Target, a response regulator receiver protein from Salisediminibacterium (possibly one domain of it): MTKRILVADDEQVLQMLIEDTLSDEGYDVTVVENGKRAKDMILDDSHRFDLVIVDYMMPELTGMEVIIAVKQTLSSPPPFLMLTARSLDSDASAYLDEGADGFMSKPFKPSDLVEKVADLL

Starting binder, a nanobody (VHH), numbered sequentially along the chain: QVQLVESGGGSVQPGGSLRLSCVVSGYTLTLFAIGWFRQVPGKGLEWVSGILVGVDYTYYADSVKGRFTISQDNAKNTVYLQMNSLKPEDTAMYYCAADVEGDGDEKEGQYWGKGTQVTVSS

The predicted pose of the binder on its target:
Amino acid sequence: MTKRILVADDEQVLQMLIEDTLSDEGYDVTVVENGKRAKDMILDDSHRFDLVIVDYMMPELTGMEVIIAVKQTLSSPPPFLMLTARSLDSDASAYLDEGADGFMSKPFKPSDLVEKVADLL
Amino acid sequence: QVQLVESGGGSVQPGGSLRLSCVVSGYTLTLFAIGWFRQVPGKGLEWVSGILVGVDYTYYADSVKGRFTISQDNAKNTVYLQMNSLKPEDTAMYYCAADVEGDGDEKEGQYWGKGTQVTVSS
Repeated sequence: MTKRILVADDEQVLQMLIEDTLSDEGYDVTVVENGKRAKDMILDDSHRFDLVIVDYMMPELTGMEVIIAVKQTLSSPPPFLMLTARSLDSDASAYLDEGADGFMSKPFKPSDLVEKVADLL
Repeated sequence: QVQLVESGGGSVQPGGSLRLSCVVSGYTLTLFAIGWFRQVPGKGLEWVSGILVGVDYTYYADSVKGRFTISQDNAKNTVYLQMNSLKPEDTAMYYCAADVEGDGDEKEGQYWGKGTQVTVSS
């Protein structure tokens, strides 16, 4: 079964890199550009994702708000990989550890993305 | 205020070369990624190439691999797109876009230039 990954990120240059990188690895990638779309997709019974990659800062809902909403609603939520900006305070990183199953700083190398995604699947 | 300025467009014959520049200004901290997109009138934007600034990683759409090279000069906050072996289908308005982390009153986001025209015809 092909693994399905949801990517929620509003940065179009980075979106294309993530989608290209993960699709080349054989994953089925869906991209949305805001947190509300991400939450709605994850909670929709017609969709099932094996991993969700969320940016920390997104329109509508932040990445943390998406994680909280999904984990409050689903008894078996998918794992979440949080993408964080390089300049985020180290205290903000500690916050993210409580809700996310992994996180990665931007910018990142495609090979590191592939490795992290494989670890979380 | 973040600004992107493209330059270097023009008209060339098939097989020719052009070098586009994108200068990014008005930010104070972190430029995550810069990329090039292109648009033929009446069609959607097509991704061309990108560079991850912090790790100096480059990537390309299949249609331009081997012909186009993206590079950067960090000291000048400038990204270049060297376009070789140009074909008529490369004719488009070329836009650079940047994913930027703001500092102080600037916000994290994506910014676009106004474009530079590339025309490839005999």

The structures and binding effects on this page are all computed predictions; none has been measured.

## Round 1: G35S + V55N + Y59E

G35 sits in the binder's CDR1, V55 and Y59 in CDR2. The starting binder had no dependable predicted pose, so none of the three could be matched to a target residue. The swaps brought in a small polar side chain, a polar amide and an acid.

With G35S + V55N + Y59E applied, binding to the target was presumably reduced, by a plain margin, and the starting binder stayed the current lead. The pose remained unsettled, so no contact explains the drop. Trading an aromatic ring for a negative charge at 59 may have contributed.

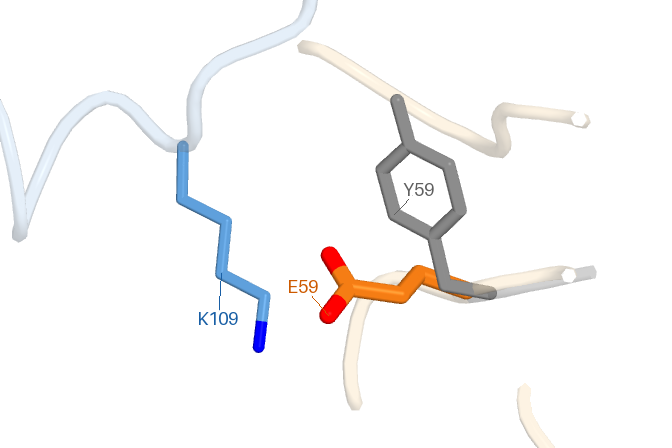
Close-up of Y59E, with the old binder laid onto the new pose: old side chain gray, new one orange, target residue K109 blue. These views use one predicted model apiece and draw its polar contacts as dashes; the discussion ignores those that don't recur across predictions.

## Round 2: L52V + Y57V + Q110Y

L52 and Y57 belong to CDR2, Q110 to CDR3; their partners on the target were still unknown. Both CDR2 swaps shortened the side chain, while the CDR3 swap put an aromatic ring in place of an amide.

The binding outlook for L52V + Y57V + Q110Y was likely negative, again plainly so, and the lead did not change. No reliable pose emerged. Lost CDR2 bulk is one possible reason, but the three swaps cannot be separated.

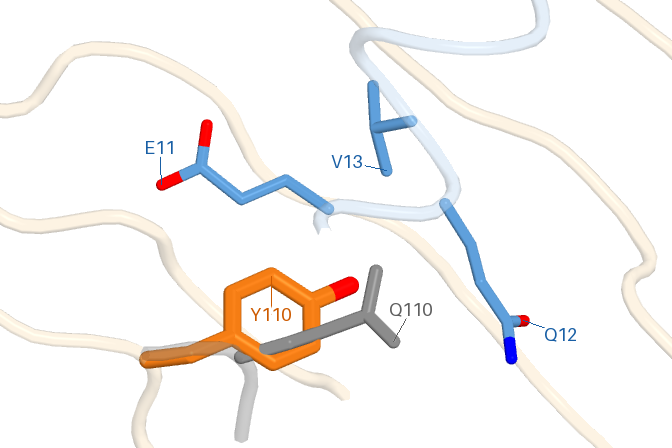
Close-up of Q110Y with target residues E11, Q12 and V13.

## Round 3: Y57D

This round changed only Y57 in CDR2, whose contacts in the starting binder were undefined. Aspartate is smaller, carries a negative charge and has no ring.

A quick pass on Y57D: it seemed to hurt binding, plainly, in the prediction. The starting binder was kept. With no trustworthy contacts before or after, the likeliest inference is simply that a charged, short side chain was a poor stand-in for a broad aromatic one.

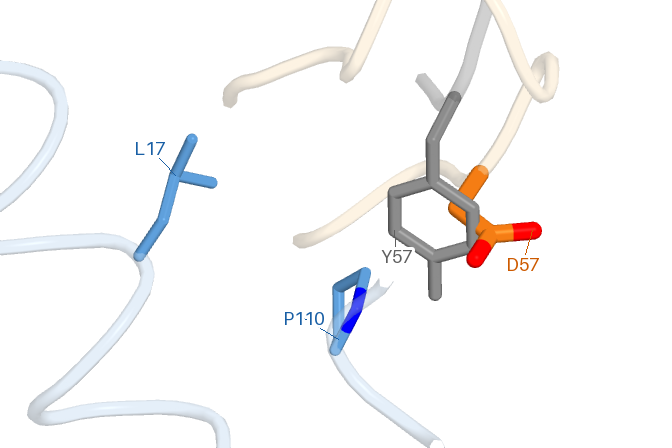
Close-up of Y57D with target residues L17 and P110.

## Round 4: F32L + I34T + Y59E

F32 and I34 are CDR1 residues and Y59 is in CDR2, all without assignable partners at this stage. The set removed two aromatic rings and one greasy branched side chain.

With F32L + I34T + Y59E in place, the binder was predicted to underperform the current lead by a plain margin, so the starting binder carried on. The pose stayed unresolved. All three swaps cut aromatic or nonpolar surface, which may be why, though no single one can be blamed.

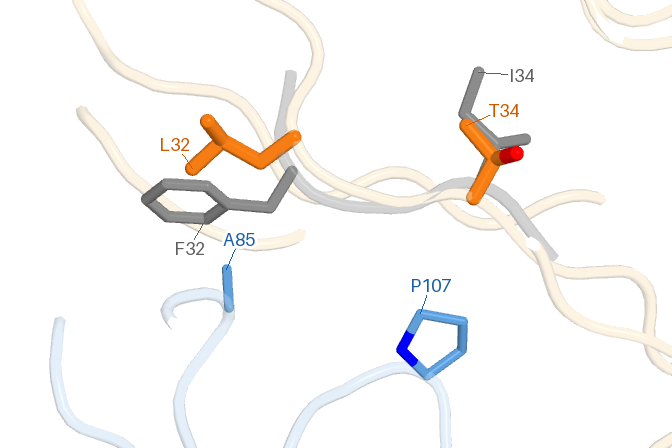
Close-up of F32L and I34T, with the old binder laid onto the new pose, and target residues A85 and P107.

## Round 5: G35Q + D99Q + Q110R

G35 is in CDR1; D99 and Q110 are in CDR3. Their target contacts were unknown. The swaps placed a long amide where there was no side chain, neutralized an acid and added a positive charge.

Under G35Q + D99Q + Q110R, predicted affinity for the target went down, plainly, and the starting binder remained the lead. There was still no dependable pose, so the contacts do not explain the result. Bulk at 35 is one suspect among three.

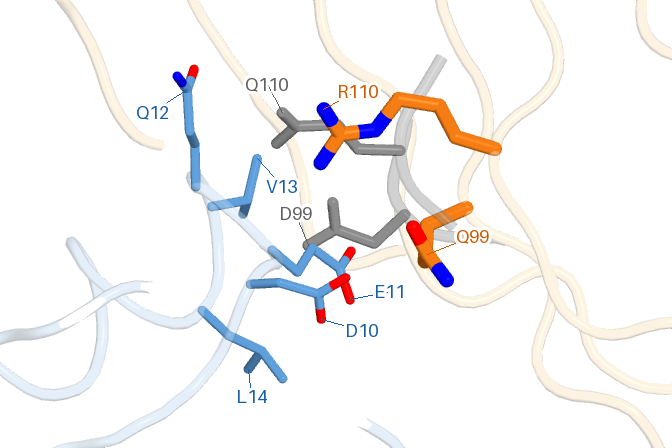
Close-up of D99Q and Q110R with target residues D10, E11, Q12, V13 and L14.

## Round 6: D99L + E101L + E108T

All three positions lie in CDR3, and all three were acidic, with no contacts that could be assigned. Two became leucine and the third a small, neutral threonine.

Entry for D99L + E101L + E108T: predicted to be a large improvement on the current lead, which it replaced. The binder now had a dependable pose. L99 lay against the target's E11 and L14, L101 against K106 and P107, and T108 only grazed E11 and A85. Removing negative charge near acidic E11 while adding greasy surface probably helped, but the round does not show which swap mattered most.

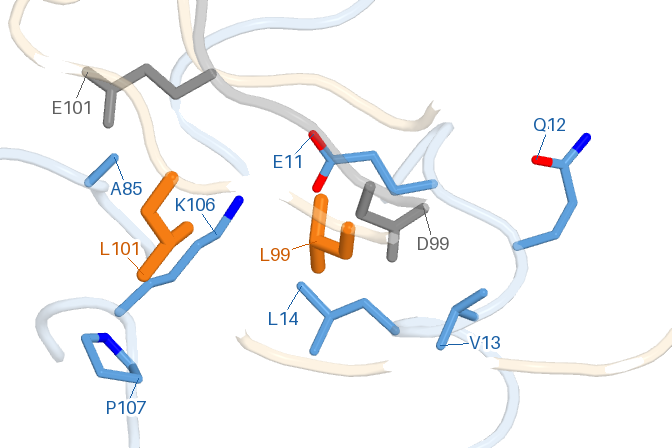
Close-up of D99L and E101L with target residues E11, Q12, V13, L14, A85, K106 and P107.

## Round 7: F32G

In the new lead, CDR1 residue F32 rested against the target's L14, K106, P107 and F108. Glycine leaves nothing there but backbone.

With F32G applied, binding to the target was presumably reduced, and by a large margin. The lead from round 6 stayed. The dependable pose disappeared along with the ring. Because this was a lone swap, the loss can be laid to position 32: the aromatic side chain probably helps hold the predicted interface together.

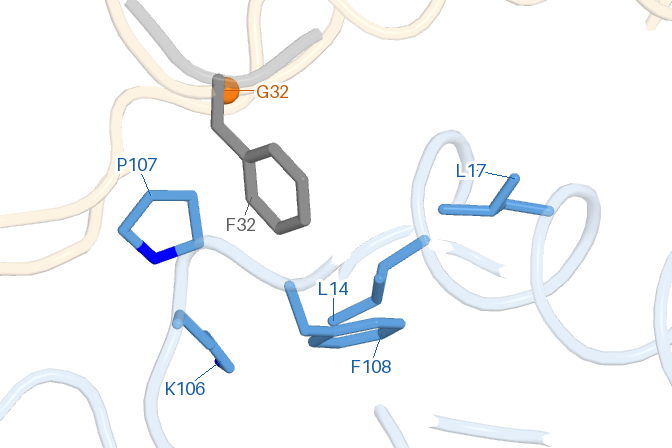
Close-up of F32G, laid onto the earlier design's pose, with target residues L14, L17, K106, P107 and F108.

## Round 8: G35T

G35, in CDR1, made only light contact with the target's V13. Threonine adds a small branched side chain.

The binding outlook for G35T was likely negative, to a plain degree, and the lead held. T35 pressed more fully against V13, L99 also reached V13, and T108 gained an H-bond to E11. Against that, Y59 lost its H-bond to the backbone of V13. The contact changes do not clearly account for the result; added bulk may have disturbed the fit.

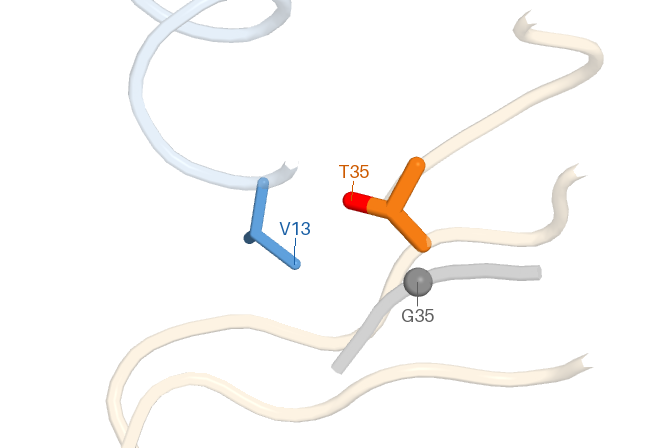
Close-up of G35T with target residue V13.

## Round 9: Y57N

Y57 in CDR2 lay against the target's L17 and P110 and formed an H-bond to D20. Asparagine is polar but much shorter.

A quick pass on Y57N: it seemed to hurt predicted binding, plainly, and was not carried forward. N57 kept only the P110 contact. Y59 picked up an H-bond to T21 but lost its contact with M16 and its H-bond to the backbone of V13. The smaller side chain probably gave up more than it gained.

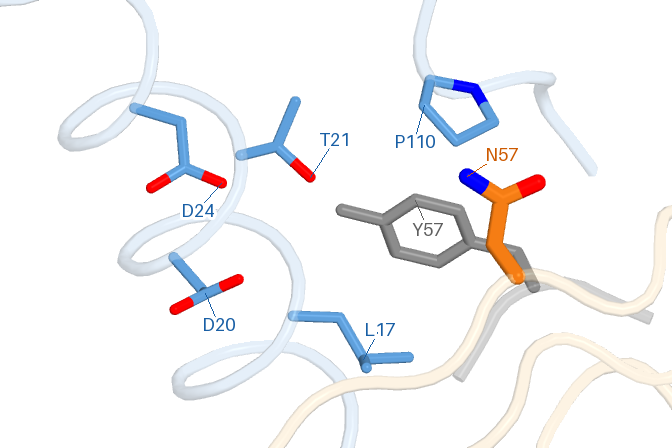
Close-up of Y57N with target residues L17, D20, T21, D24 and P110.

## Round 10: T30I + I34M + Y57R

In CDR1, T30 brushed the target's P107 and I34 brushed V13. In CDR2, Y57 had the L17, P110 and D20 contacts described above. Arginine offered a positive charge near acidic D20.

With T30I + I34M + Y57R in place, the binder was predicted to underperform the current lead by a large margin, so the lead stayed. No dependable pose survived. Losing the tyrosine's contacts may have outweighed any charge attraction, but the CDR1 swaps could share the blame.

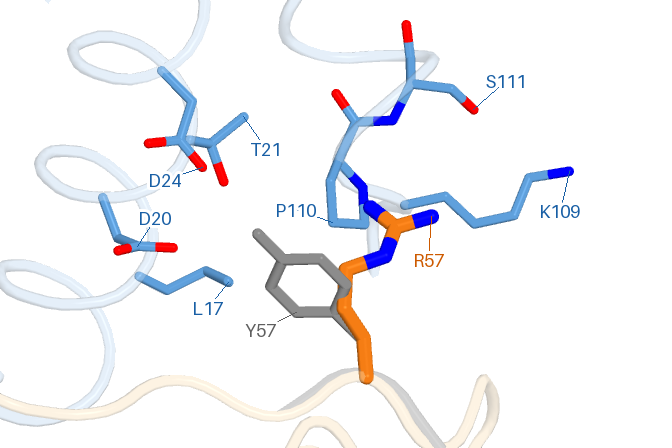
Close-up of Y57R, laid onto the earlier design's pose, with target residues L17, D20, T21, D24, K109, P110 and S111.

## Round 11: L52Y

L52, in CDR2, sat against the target's L17 and P110. Tyrosine keeps nonpolar surface and adds a ring and a hydroxyl.

Under L52Y, predicted affinity for the target went up, plainly, and this became the current lead. Y52 kept L17 and P110, added F108, and formed H-bonds to T21 and to the backbone of L17. Framework residues joined in: F37 met M16, and W47 met L17 and H-bonded to D20. Y57 lost L17, and Y59 lost M16 and its H-bond to the backbone of V13. A side chain both aromatic and polar likely suits this mixed patch.

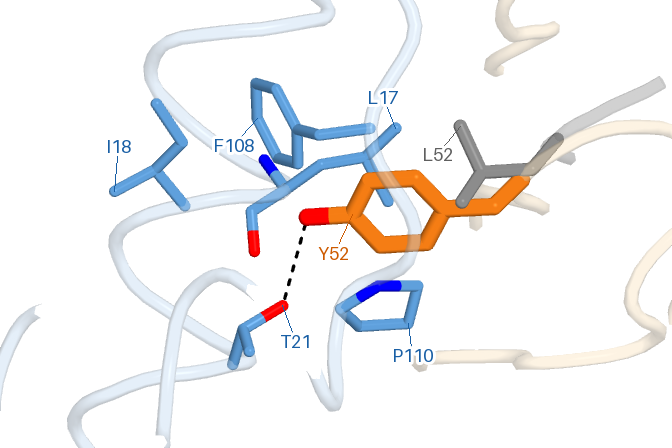
Close-up of L52Y with target residues L17, I18, T21, F108 and P110.

## Round 12: D103Y

D103 in CDR3 had no lasting contact with the target. The swap exchanged its charge for a large aromatic side chain.

Entry for D103Y: predicted to be no real change from the current lead, which was retained. Y103 found no lasting contact either, which fits a position that sits outside the working interface.

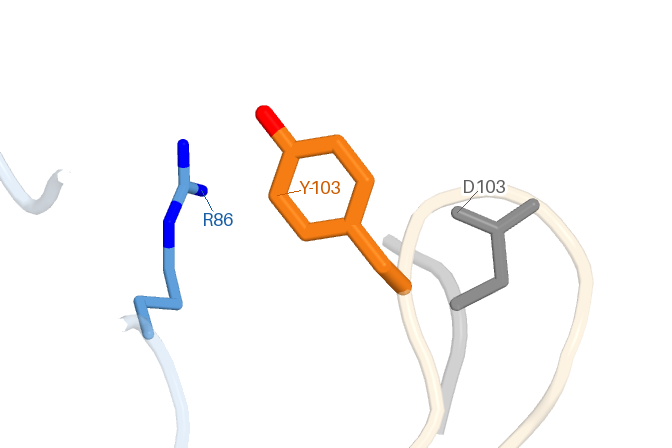
Close-up of D103Y with target residue R86.

## Round 13: F32Y + A33L + E106D

F32 still held its CDR1 place against the target's L14, K106, P107 and F108. Its neighbor A33 skimmed V13 and L17, and E106 in CDR3 lay against R86. The swaps added a hydroxyl, added bulk and shortened an acid.

With F32Y + A33L + E106D applied, binding to the target was presumably reduced, by a large margin, and the lead stayed. The dependable pose was lost. Crowding from the larger side chains is plausible, but the swaps came together and cannot be ranked.

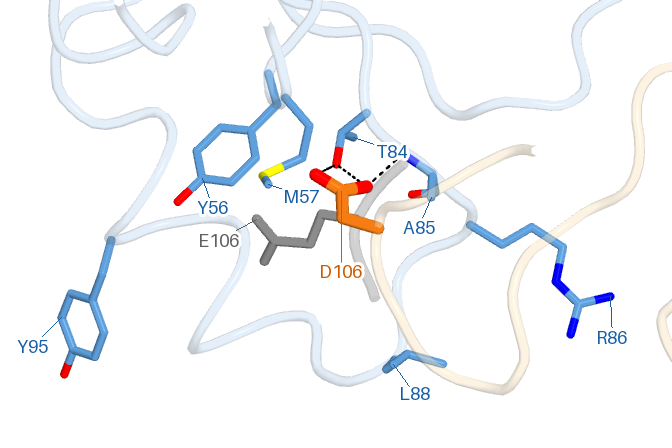
Close-up of E106D with target residues Y56, M57, T84, A85, R86, L88 and Y95.

## Round 14: D56S + D105S + G109Y

D56, in CDR2, had no lasting target contact. In CDR3, D105 lightly touched the target's A85 and R86, and G109 lightly touched E11. Two acids became serine and a glycine became tyrosine.

The binding outlook for D56S + D105S + G109Y was likely strongly negative, and the lead was unchanged. The pose became unreliable. The light contacts lost look too minor to explain so large a drop; a bulky ring at 109 may have disrupted CDR3.

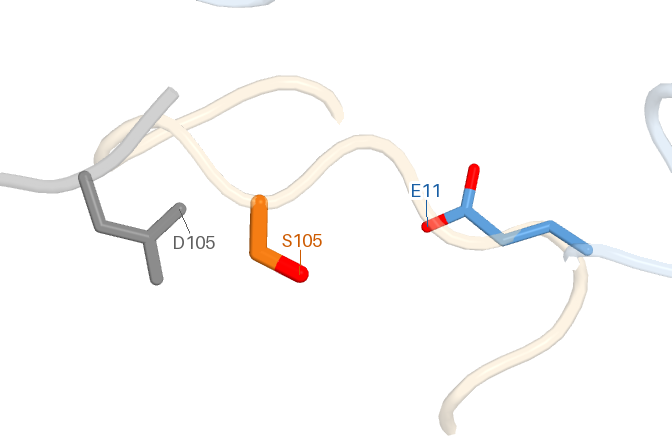
Close-up of D105S, laid onto the earlier design's pose, with target residue E11.

## Round 15: Y52R + L101Y + E106G

Y52 carried the CDR2 contacts gained in round 11. In CDR3, L101 lay against the target's A85, K106 and P107, and E106 against R86. The swaps replaced a ring with a positive charge, a leucine with a tyrosine and an acid with no side chain at all.

A quick pass on Y52R + L101Y + E106G: it seemed to hurt predicted binding badly, so the lead stayed. No dependable pose remained. Three contacting side chains changed at once, which probably explains the size of the loss but not each one's share.

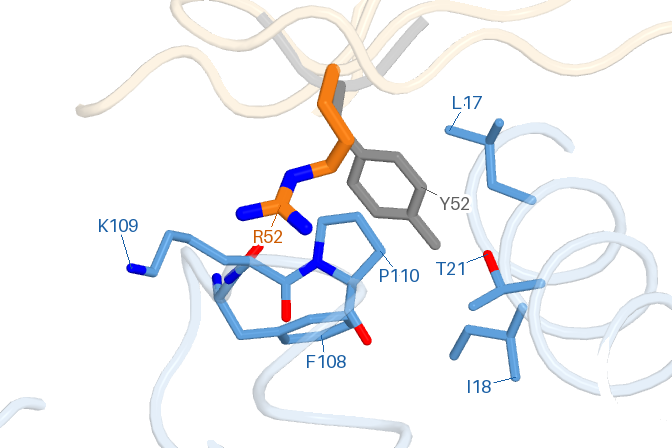
Close-up of Y52R, laid onto the earlier design's pose, with target residues L17, I18, T21, F108, K109 and P110.

## Round 16: Y57V

Since L52Y came in, Y57 had touched only the target's P110. Valine is smaller and entirely nonpolar.

With Y57V in place, the binder was predicted to outbind the current lead by a plain margin, and it took over. V57 kept the P110 contact, V55 joined it there, and E106 reached M57, while Y59 lost its H-bond to T21. With Y52 already covering L17, a compact nonpolar side chain was probably enough at 57.

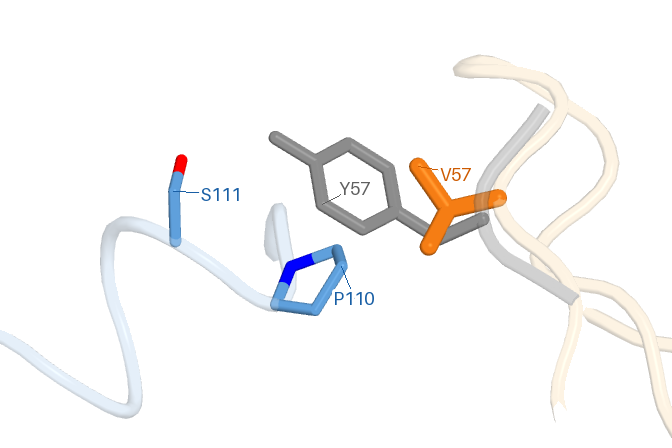
Close-up of Y57V with target residues P110 and S111.

## Where the design ended up

The overall best came from round 16. It carries D99L + E101L + E108T + L52Y + Y57V and is predicted to bind far better than the starting binder.

Final binder: QVQLVESGGGSVQPGGSLRLSCVVSGYTLTLFAIGWFRQVPGKGLEWVSGIYVGVDVTYYADSVKGRFTISQDNAKNTVYLQMNSLKPEDTAMYYCAALVLGDGDEKTGQYWGKGTQVTVSS

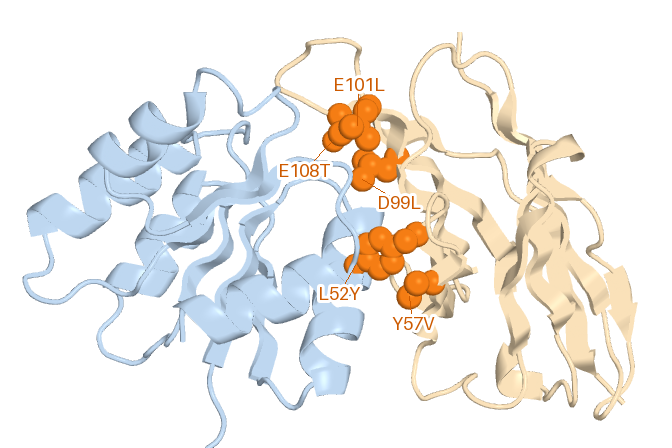
The whole final complex, target pale blue and binder pale orange, with the side chains that differ from the start shown as orange spheres.

## What this target wants from a binder

The predictions favor a largely nonpolar, aromatic binder surface with a few well-placed polar groups. F32 is the clearest anchor: removing its ring cost the pose, and F32L and F32Y also did badly, though in company. At 52, tyrosine is favored for meeting L17 and P110 while H-bonding to T21. Arginine there fared poorly, but only alongside other swaps.

Position 57 depends on its surroundings. Aspartate and asparagine each lost ground alone, while valine helped once Y52 was present. Y59 is best left alone, since glutamate appeared only in losing sets and the final pose puts it near the target's acidic D20 and D24.

In CDR3, leucine at 99 and 101 suits L14 and P107, and the predictions disfavor the original trio of acids at 99, 101 and 108. Acid is not unwelcome everywhere: E106 forms a salt bridge with the target's R86, and both sets that altered it failed. K107 pairs with D10, and Q110 H-bonds to Q12 and to the backbone of Q12 and V13. Finally, keep G35 small: serine, threonine and glutamine all came out worse, although only threonine was tried alone.